# A minibinder for a Rhizobium meliloti aldolase

The target is the probable 2-dehydro-3-deoxy-6-phosphogalactonate aldolase of Rhizobium meliloti.

Target sequence: MDRIPLPPMERPLIAILRGLKPEEAEGVVGALIETGFTAIEIPLNSPDPFRSIETAVKMAPAGCLIGAGTVLTTAQVERLADVGGRLMVSPNVEPAVIRLAATKGMVTMPGVFTPTEALAAAAAGASGLKFFPASVLGPSGITAIRAVLPGDLEIAAVGGVSEVNFADYAAIGIRSFGLGSSLYKPGMSAGDVRQRAIATLAAYDAVYGGQQ

Starting binder: GFYEVKRLVDENADHPALQTSGYQARKAVFKGLMAKGLENLTDEDRSDLEFIAILLALMIDHARQ

Predicted complex (target, then binder):
């Protein structure tokens, strides 16, 4: 099955804006884009999330991946498509959700924790896999599961990941991350998010920038 | 909330469709975070707990259909 690949990204980092309110979307999304983020998901357990997603889609430059996290149902995939979302991130592996999102041209990143889930997501045509929670699985757990996956499948680590861990994941060839509360929490201003984004990107570059 | 999900998890402990590695691994993470006590969770722990609680409820609902 041909999967929709993740686009090339200088820094394959997905910003996770859990709890974002629609009135905050322009400022927070703007700060992230201006600092250099090119992938943003707004979890569907956030307040009025499709309005925030629509705002983000309208303001994002071409080439940015904007979409939703915590996508659980095919109805939610339909809603995501209706507002122009191009990124579908789920916490679990539901093959029907993955296939529908892919049919609609979305980049898909289902969450996995076990070899069975990882294989099922790959078989369903996922664009990449999000290992969650990565802090519990650890770099050694991710390495063990990768051994049974197609070698070209994109792998991201999510959960308990921060600038202090990037090197541990770099050591096993992981370059992609989902960043949640280390980057954004409800109550942070756009200025606060900008400062966190700058620090996060600097730390990422310190680990990965020397690999030219 | 979280205690409602904990009750659902406990009530469905022996459900045959929930004896999968995916469910059991996430159940263990959920119970570990709950055992810390809600007042003792970091912001990251609380975010993880919210996410995994939604997932477990979904998996239980799906299994019961």
């Amino acid at each position: 099955m041909d999967r929709i690949p993740l686009p090339p990204m200088e820094r394959p980092l997905i910003a996770i804006l859990r709890g974002l309110k629609p009135e905050e979307a322009e400022g927070v999304v703007g700060a992230l884009i201006e600092t250099g983020f090119t992938a943003i998901e707004i979890p569907l357990n956030s307040p009025d999330p499709f309005r925030s997603i629509e705002t983000a889609v309208k303001m994002a430059p071409a080439g940015c991946l904007i979409g939703a996290g915590t996508v659980l149902t095919t109805a939610q995939v339909e809603r995501l498509a209706d507002v122009g979302g191009r990124l579908m991130v789920s916490p679990n592996v539901e093959p029907a959700v993955i296939r529908l999102a892919a049919t609609k041209g979305m980049v898909t990143m289902p969450g996995v924790f076990t070899p069975t889930e990882a294989l099922a997501a790959a078989a369903a045509g996922a664009s990449g896999l999000k290992f969650f929670p990565a802090s519990v699985l650890g770099p050694s757990g991710i390495t063990a599961i990768r051994a049974v996956l197609p070698g070209d499948l994109e792998i991201a680590a999510v959960g308990g990941v921060s600038e202090v861990n990037f090197a541990d994941y770099a050591a096993i060839g992981i370059r992609s991350f989902g960043l949640g509360s280390s980057l954004y929490k409800p109550g942070m201003s756009a200025g606060d998010v900008r400062q966190r984004a700058i620090a996060t990107l600097a730390a990422y570059d310190a680990v990965y920038g020397g690999q030219q | 909330g979280f205690y409602e999900v904990k009750r659902l998890v406990d009530e469905n402990a022996d459900h045959p469709a929930l004896q999968t590695s995916g469910y059991q691994a996430r159940k263990a993470v959920f119970k570990g975070l709950m055992a810390k006590g809600l007042e003792n969770l970091t912001d990251e722990d609380r975010s993880d707990l919210e996410f995994i609680a939604i997932l477990l409820a979904l998996m239980i609902d799906h299994a019961r259909q």

Every structure and outcome here is computed, so predictions rather than laboratory measurements decide each comparison.

## The binder's second and third helices

What does valine in place of Leu58 do in helix 3? The starting design, our first reference, has no reliable placement on the target, so the leucine's contacts are unknown.

Prediction: Expected binding is about the same. The placement remains uncertain, and the reference stays.

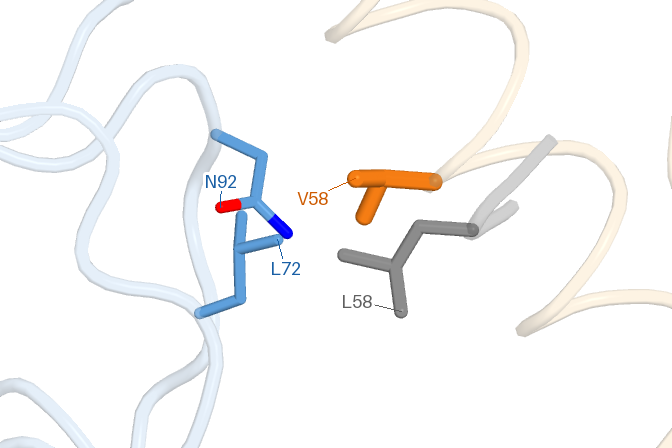
Valine (orange) in place of the binder's Leu58 (gray), with target Leu72 and Asn92 (blue). Only one of the repeated predictions is pictured each time, with dashes for its possible hydrogen bonds; the text goes by what most predictions agree on, which may be fewer bonds.

What about methionine in place of Ala25, a helix 2 residue whose partners are equally uncertain?

Prediction: This design is a poorer predicted binder, and alanine stays. There are no dependable contacts to explain why.

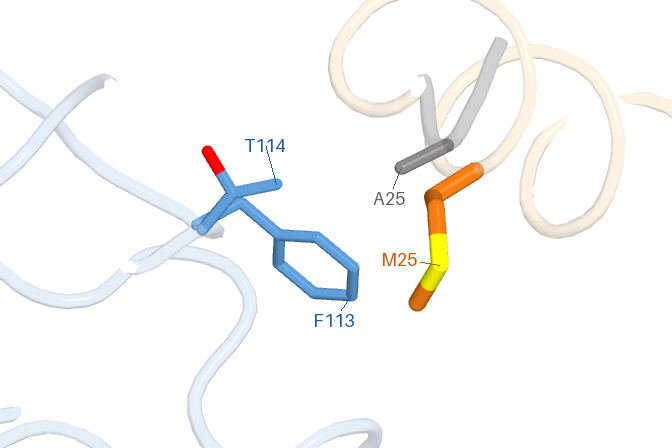
Methionine in place of Ala25, with target Phe113 and Thr114.

How does the binder fare with tyrosine in place of each of Gly22, Ala25 and Phe51, none with known contacts?

Prediction: The modelled interface deteriorates, and the mutations are dropped. With no reliable structure, this design alone cannot tell us which is responsible.

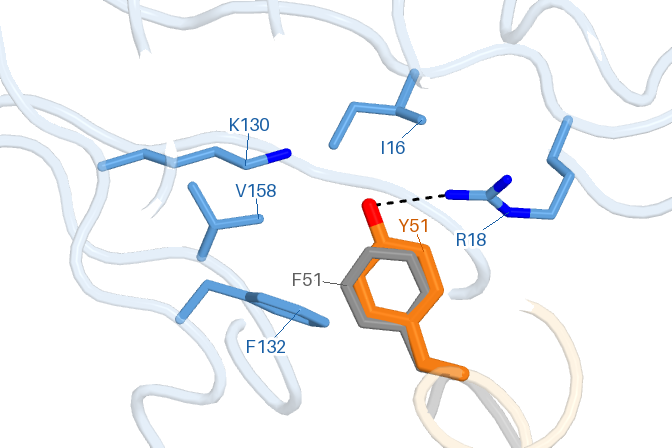
Tyrosine in place of Phe51, with target Arg18, Lys130 and Phe132 and the old binder overlaid on the new pose.

And tyrosine in place of Phe51 alone, in helix 3?

Prediction: The design is expected to be a stronger binder and becomes the reference. It now has a definite placement, with Tyr51 against target Pro91, Lys130 and Phe132. A hydrogen bond to that lysine may help settle this pose. The previous loss therefore points to the tyrosines at 22 and 25, singly or together.

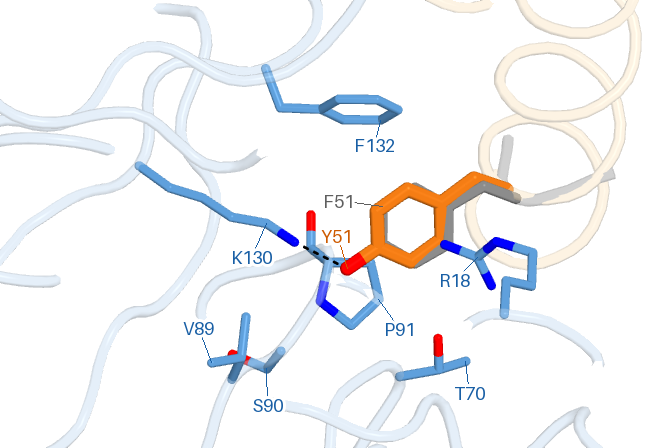
Tyrosine in place of Phe51, with target Pro91, Lys130 and Phe132.

## Around the target's Arg18 and Asn45

The binder's Glu50 only grazes target Arg18. Does asparagine in place of Glu50 matter?

Prediction: The design is predicted to bind worse, so glutamate stays. The placement becomes uncertain again. Opposite charges attract even without close contact, so the glutamate's charge may help near the arginine.

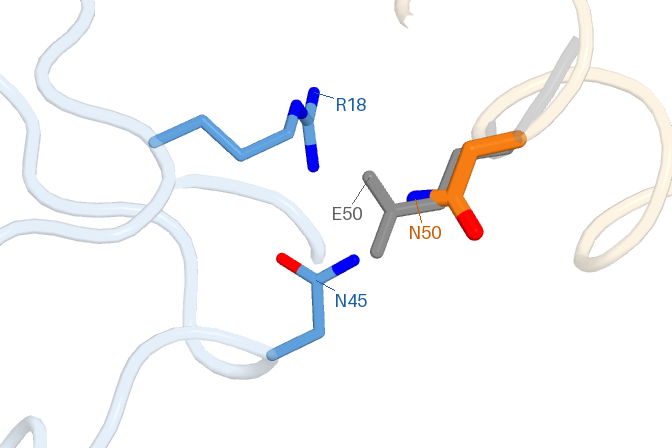
Asparagine in place of Glu50, with target Arg18 and Asn45.

One helical turn along, Ile54 rests against target Asn45. What follows from tryptophan in place of Ile54?

Prediction: A large predicted gain makes this the reference. Trp54 lies against target Arg18 and Phe132, and its broad ring probably suits both the flat, charged end of the arginine and the aromatic neighbour.

The whole binder also shifts. Its Ser21 gains a hydrogen bond to target Thr114, and its Val29 meets target Phe113. Meanwhile, its Asp43 loses a salt bridge to target Lys185, and its Tyr51 leaves target Pro91. Some of the benefit may come from this repositioning.

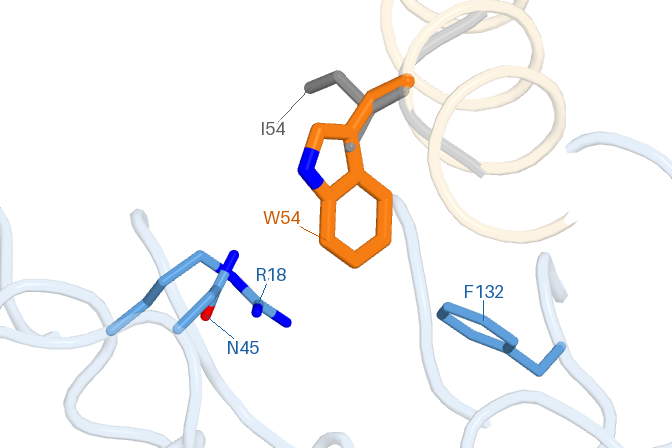
Tryptophan in place of Ile54, with target Arg18, Asn45 and Phe132 and the old binder overlaid on the new pose.

## Around the target's Thr114 and Pro133

Binder Ser21 hydrogen-bonds to target Thr114, Gly22 brushes target Thr114 and Glu117, and Leu58 sits against target Thr70, Leu72 and Pro91. What happens with histidine in place of both Ser21 and Gly22, and lysine in place of Leu58?

Prediction: Modelled binding is essentially unchanged, and the reference holds. His21 keeps the hydrogen bond and His22 makes one to target Glu117, but Lys58 retains only target Leu72. The pose shifts, taking binder Ala25 and Arg26 off target Phe113 while adding contacts elsewhere. Gains and losses may cancel.

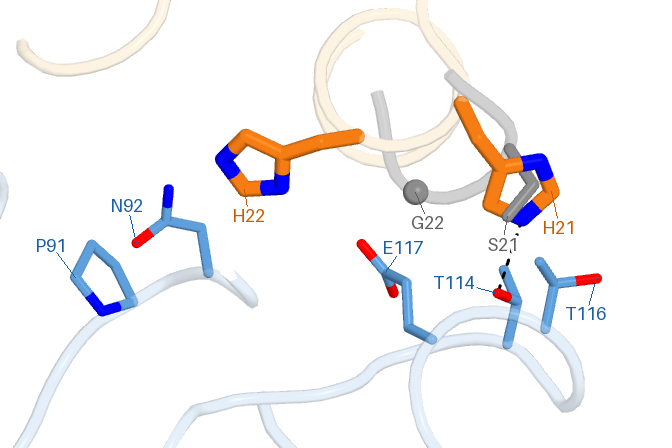
Histidine in place of Ser21 and Gly22, with target Asn92, Thr114, Thr116 and Glu117.

The binder's Ile52 contacts target Pro133 and Val136. What would lysine in place of Ile52 do?

Prediction: The modelled interface deteriorates sharply, and the mutation is discarded. No dependable placement remains, probably because these two nonpolar partners offer nothing to compensate for burying a charge.

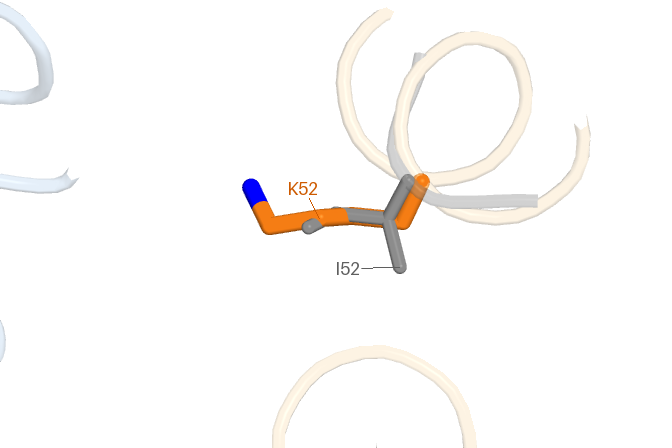
Lysine in place of Ile52, with the old binder overlaid on the new pose and no target residue near enough to draw.

Now consider lysine in place of Glu44, phenylalanine in place of Tyr51 and valine in place of that same Ile52. Glu44 scarcely reaches target Ser135, while Tyr51 now lies against target Phe132, Pro133 and Gly159. Which way does this go?

Prediction: This is a better predicted binder, and all three mutations carry forward. Lys44 hydrogen-bonds to the backbone of target Ser135, Phe51 keeps the tyrosine's partners and adds target Gly160, and Val52 only skims the isoleucine's former partners. Binder Met59 also meets target Asn92.

No single mutation can take the credit. Position 51 had already moved away from target Lys130, which may explain why its hydroxyl is now dispensable.

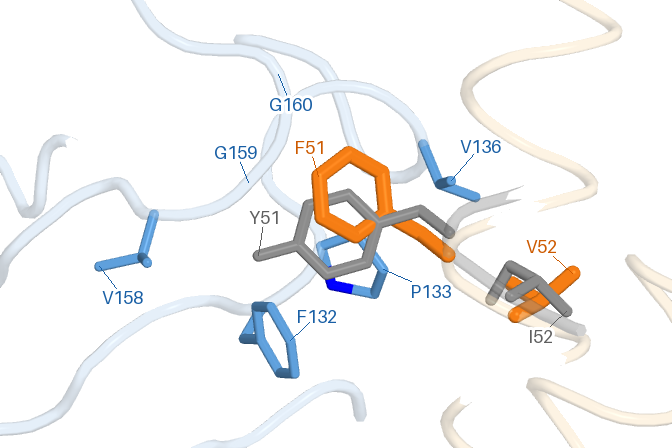
Phenylalanine in place of Tyr51 and valine in place of Ile52, with target Phe132, Pro133, Val136 and Gly160.

## Helix 2 and the target's Phe113

Binder Ser21 and Lys44 hydrogen-bond to target Thr114 and Ser135 respectively, and Val29 touches target Phe113 and Val136. What comes of alanine in place of Ser21, isoleucine in place of Val29 and aspartate in place of Lys44?

Prediction: The design is expected to be a much weaker binder and is set aside. Its placement is unreliable. Neither the alanine nor the aspartate side chain can donate a hydrogen bond, so losing those two links is a plausible cause.

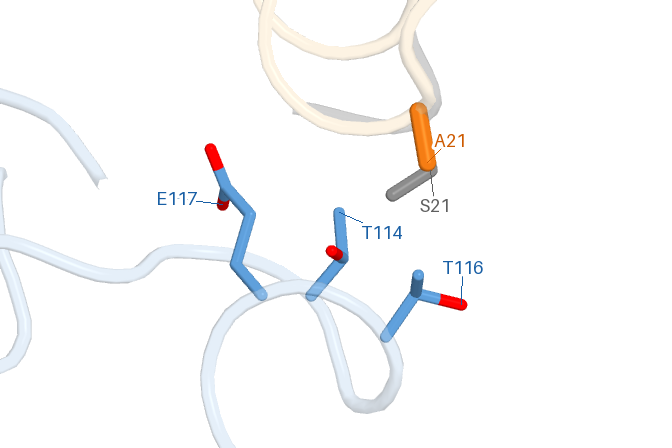
Alanine in place of Ser21, with target Thr114, Thr116 and Glu117.

What does isoleucine in place of Val29 do by itself, beside target Phe113 and Val136?

Prediction: The design is predicted to bind about as well, and valine stays. Ile29 keeps both partners, though binder Phe51 loses contact with target Phe132. This tolerance suggests that the previous loss involves position 21, position 44 or both.

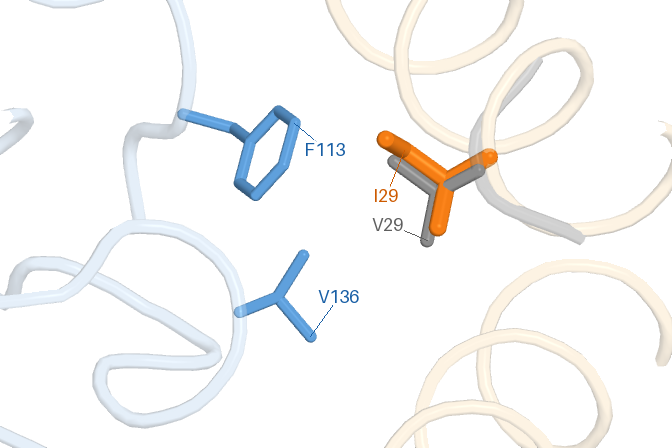
Isoleucine in place of Val29, with target Phe113 and Val136.

Binder Ala25 and Val29 both lean on target Phe113, while Gly22 lies just within reach of target Thr114 and Glu117. How about asparagine in place of Gly22, methionine in place of Ala25 and tyrosine in place of Val29?

Prediction: The predicted loss is large, and the reference stands. The binder can no longer be placed with confidence. Three larger side chains on one helical face may crowd the target's loop.

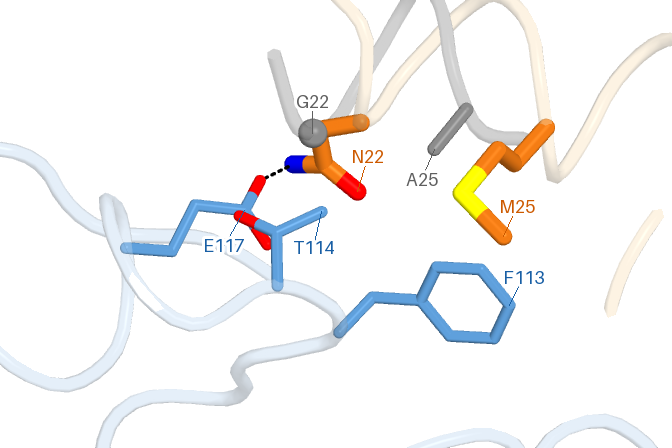
Asparagine in place of Gly22 and methionine in place of Ala25, with target Phe113, Thr114 and Glu117.

Suppose we put serine in place of Gly22 and valine in place of Ala25, facing that same loop, plus valine in place of Met59, which touches target Asn92. What then?

Prediction: This is a far poorer predicted binder, with no trustworthy pose, and it is not kept. Every design that enlarges Ala25 loses ground, suggesting limited room there. However, the other two mutations, or valine's low preference for helices, could also contribute.

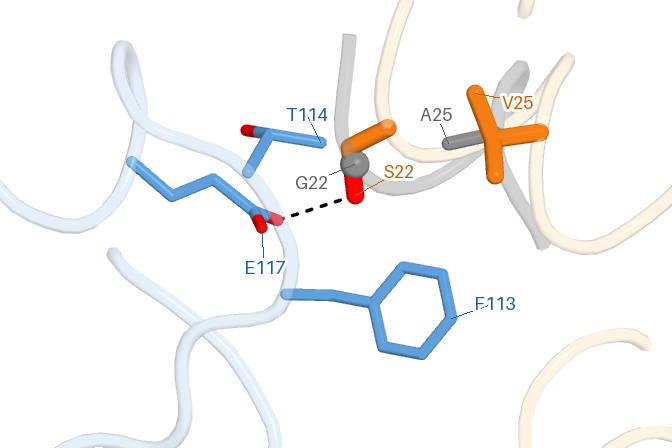
Serine in place of Gly22 and valine in place of Ala25, with target Phe113, Thr114 and Glu117.

## Helix 3 and the target's Phe132

The binder's Leu55 nestles against target Phe132 and Pro133. What is the effect of tyrosine in place of Leu55?

Prediction: The modelled interface improves, and this design becomes the reference. Tyr55 contacts target Pro91 and Phe132, binder Trp54 also reaches that proline, and binder Asp48 settles against target Ser135. An aromatic ring may fit between the target's proline and phenylalanine better than leucine does.

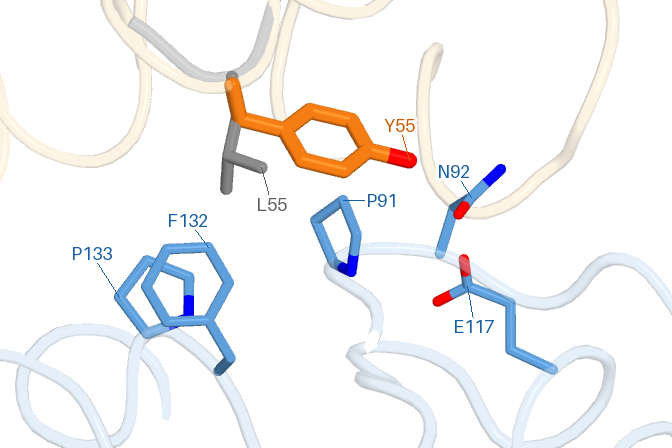
Tyrosine in place of Leu55, with target Pro91, Phe132 and Pro133.

## The whole interface

The best design of the series has lysine in place of Glu44, valine in place of Ile52, tryptophan in place of Ile54 and tyrosine in place of Leu55. It is predicted to bind far better than the start, with a confidently modelled interface.

Final binder: GFYEVKRLVDENADHPALQTSGYQARKAVFKGLMAKGLENLTDKDRSDLEFVAWYLALMIDHARQ

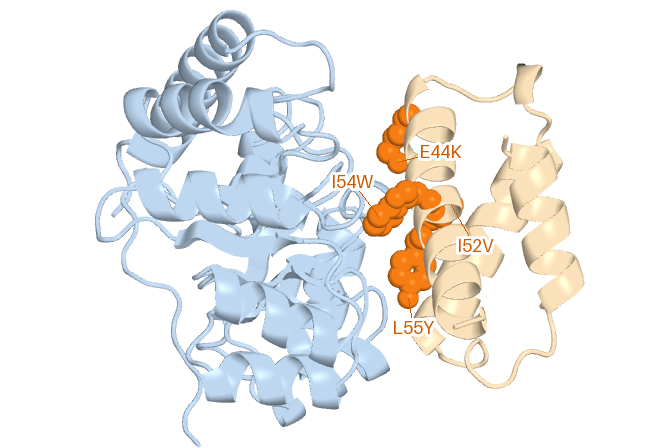
The final complex, with the target pale blue, the binder pale orange and side chains that differ from the start as orange spheres.

What does this target want? The predictions favor an aromatic cluster on binder helix 3: Phe51 against target Phe132, Pro133, Gly159 and Gly160; Trp54 against target Arg18, Thr70, Pro91 and Phe132; and Tyr55 against target Pro91 and Phe132. Binder Leu58, Met59 and His62 extend this surface toward target Leu72 and Asn92.

On helix 2, they favor a small Ala25 and valine or isoleucine at 29, both facing target Phe113. Binder Arg26 adds a salt bridge to target Glu117, though it is never varied. Hydrogen-bond donors appear useful at binder positions 21 and 44, but neither is tested alone.

The predictions argue against lysine at binder position 52, asparagine in place of Glu50 (tested only before the pose shifts), and added bulk at positions 22 and 25 together.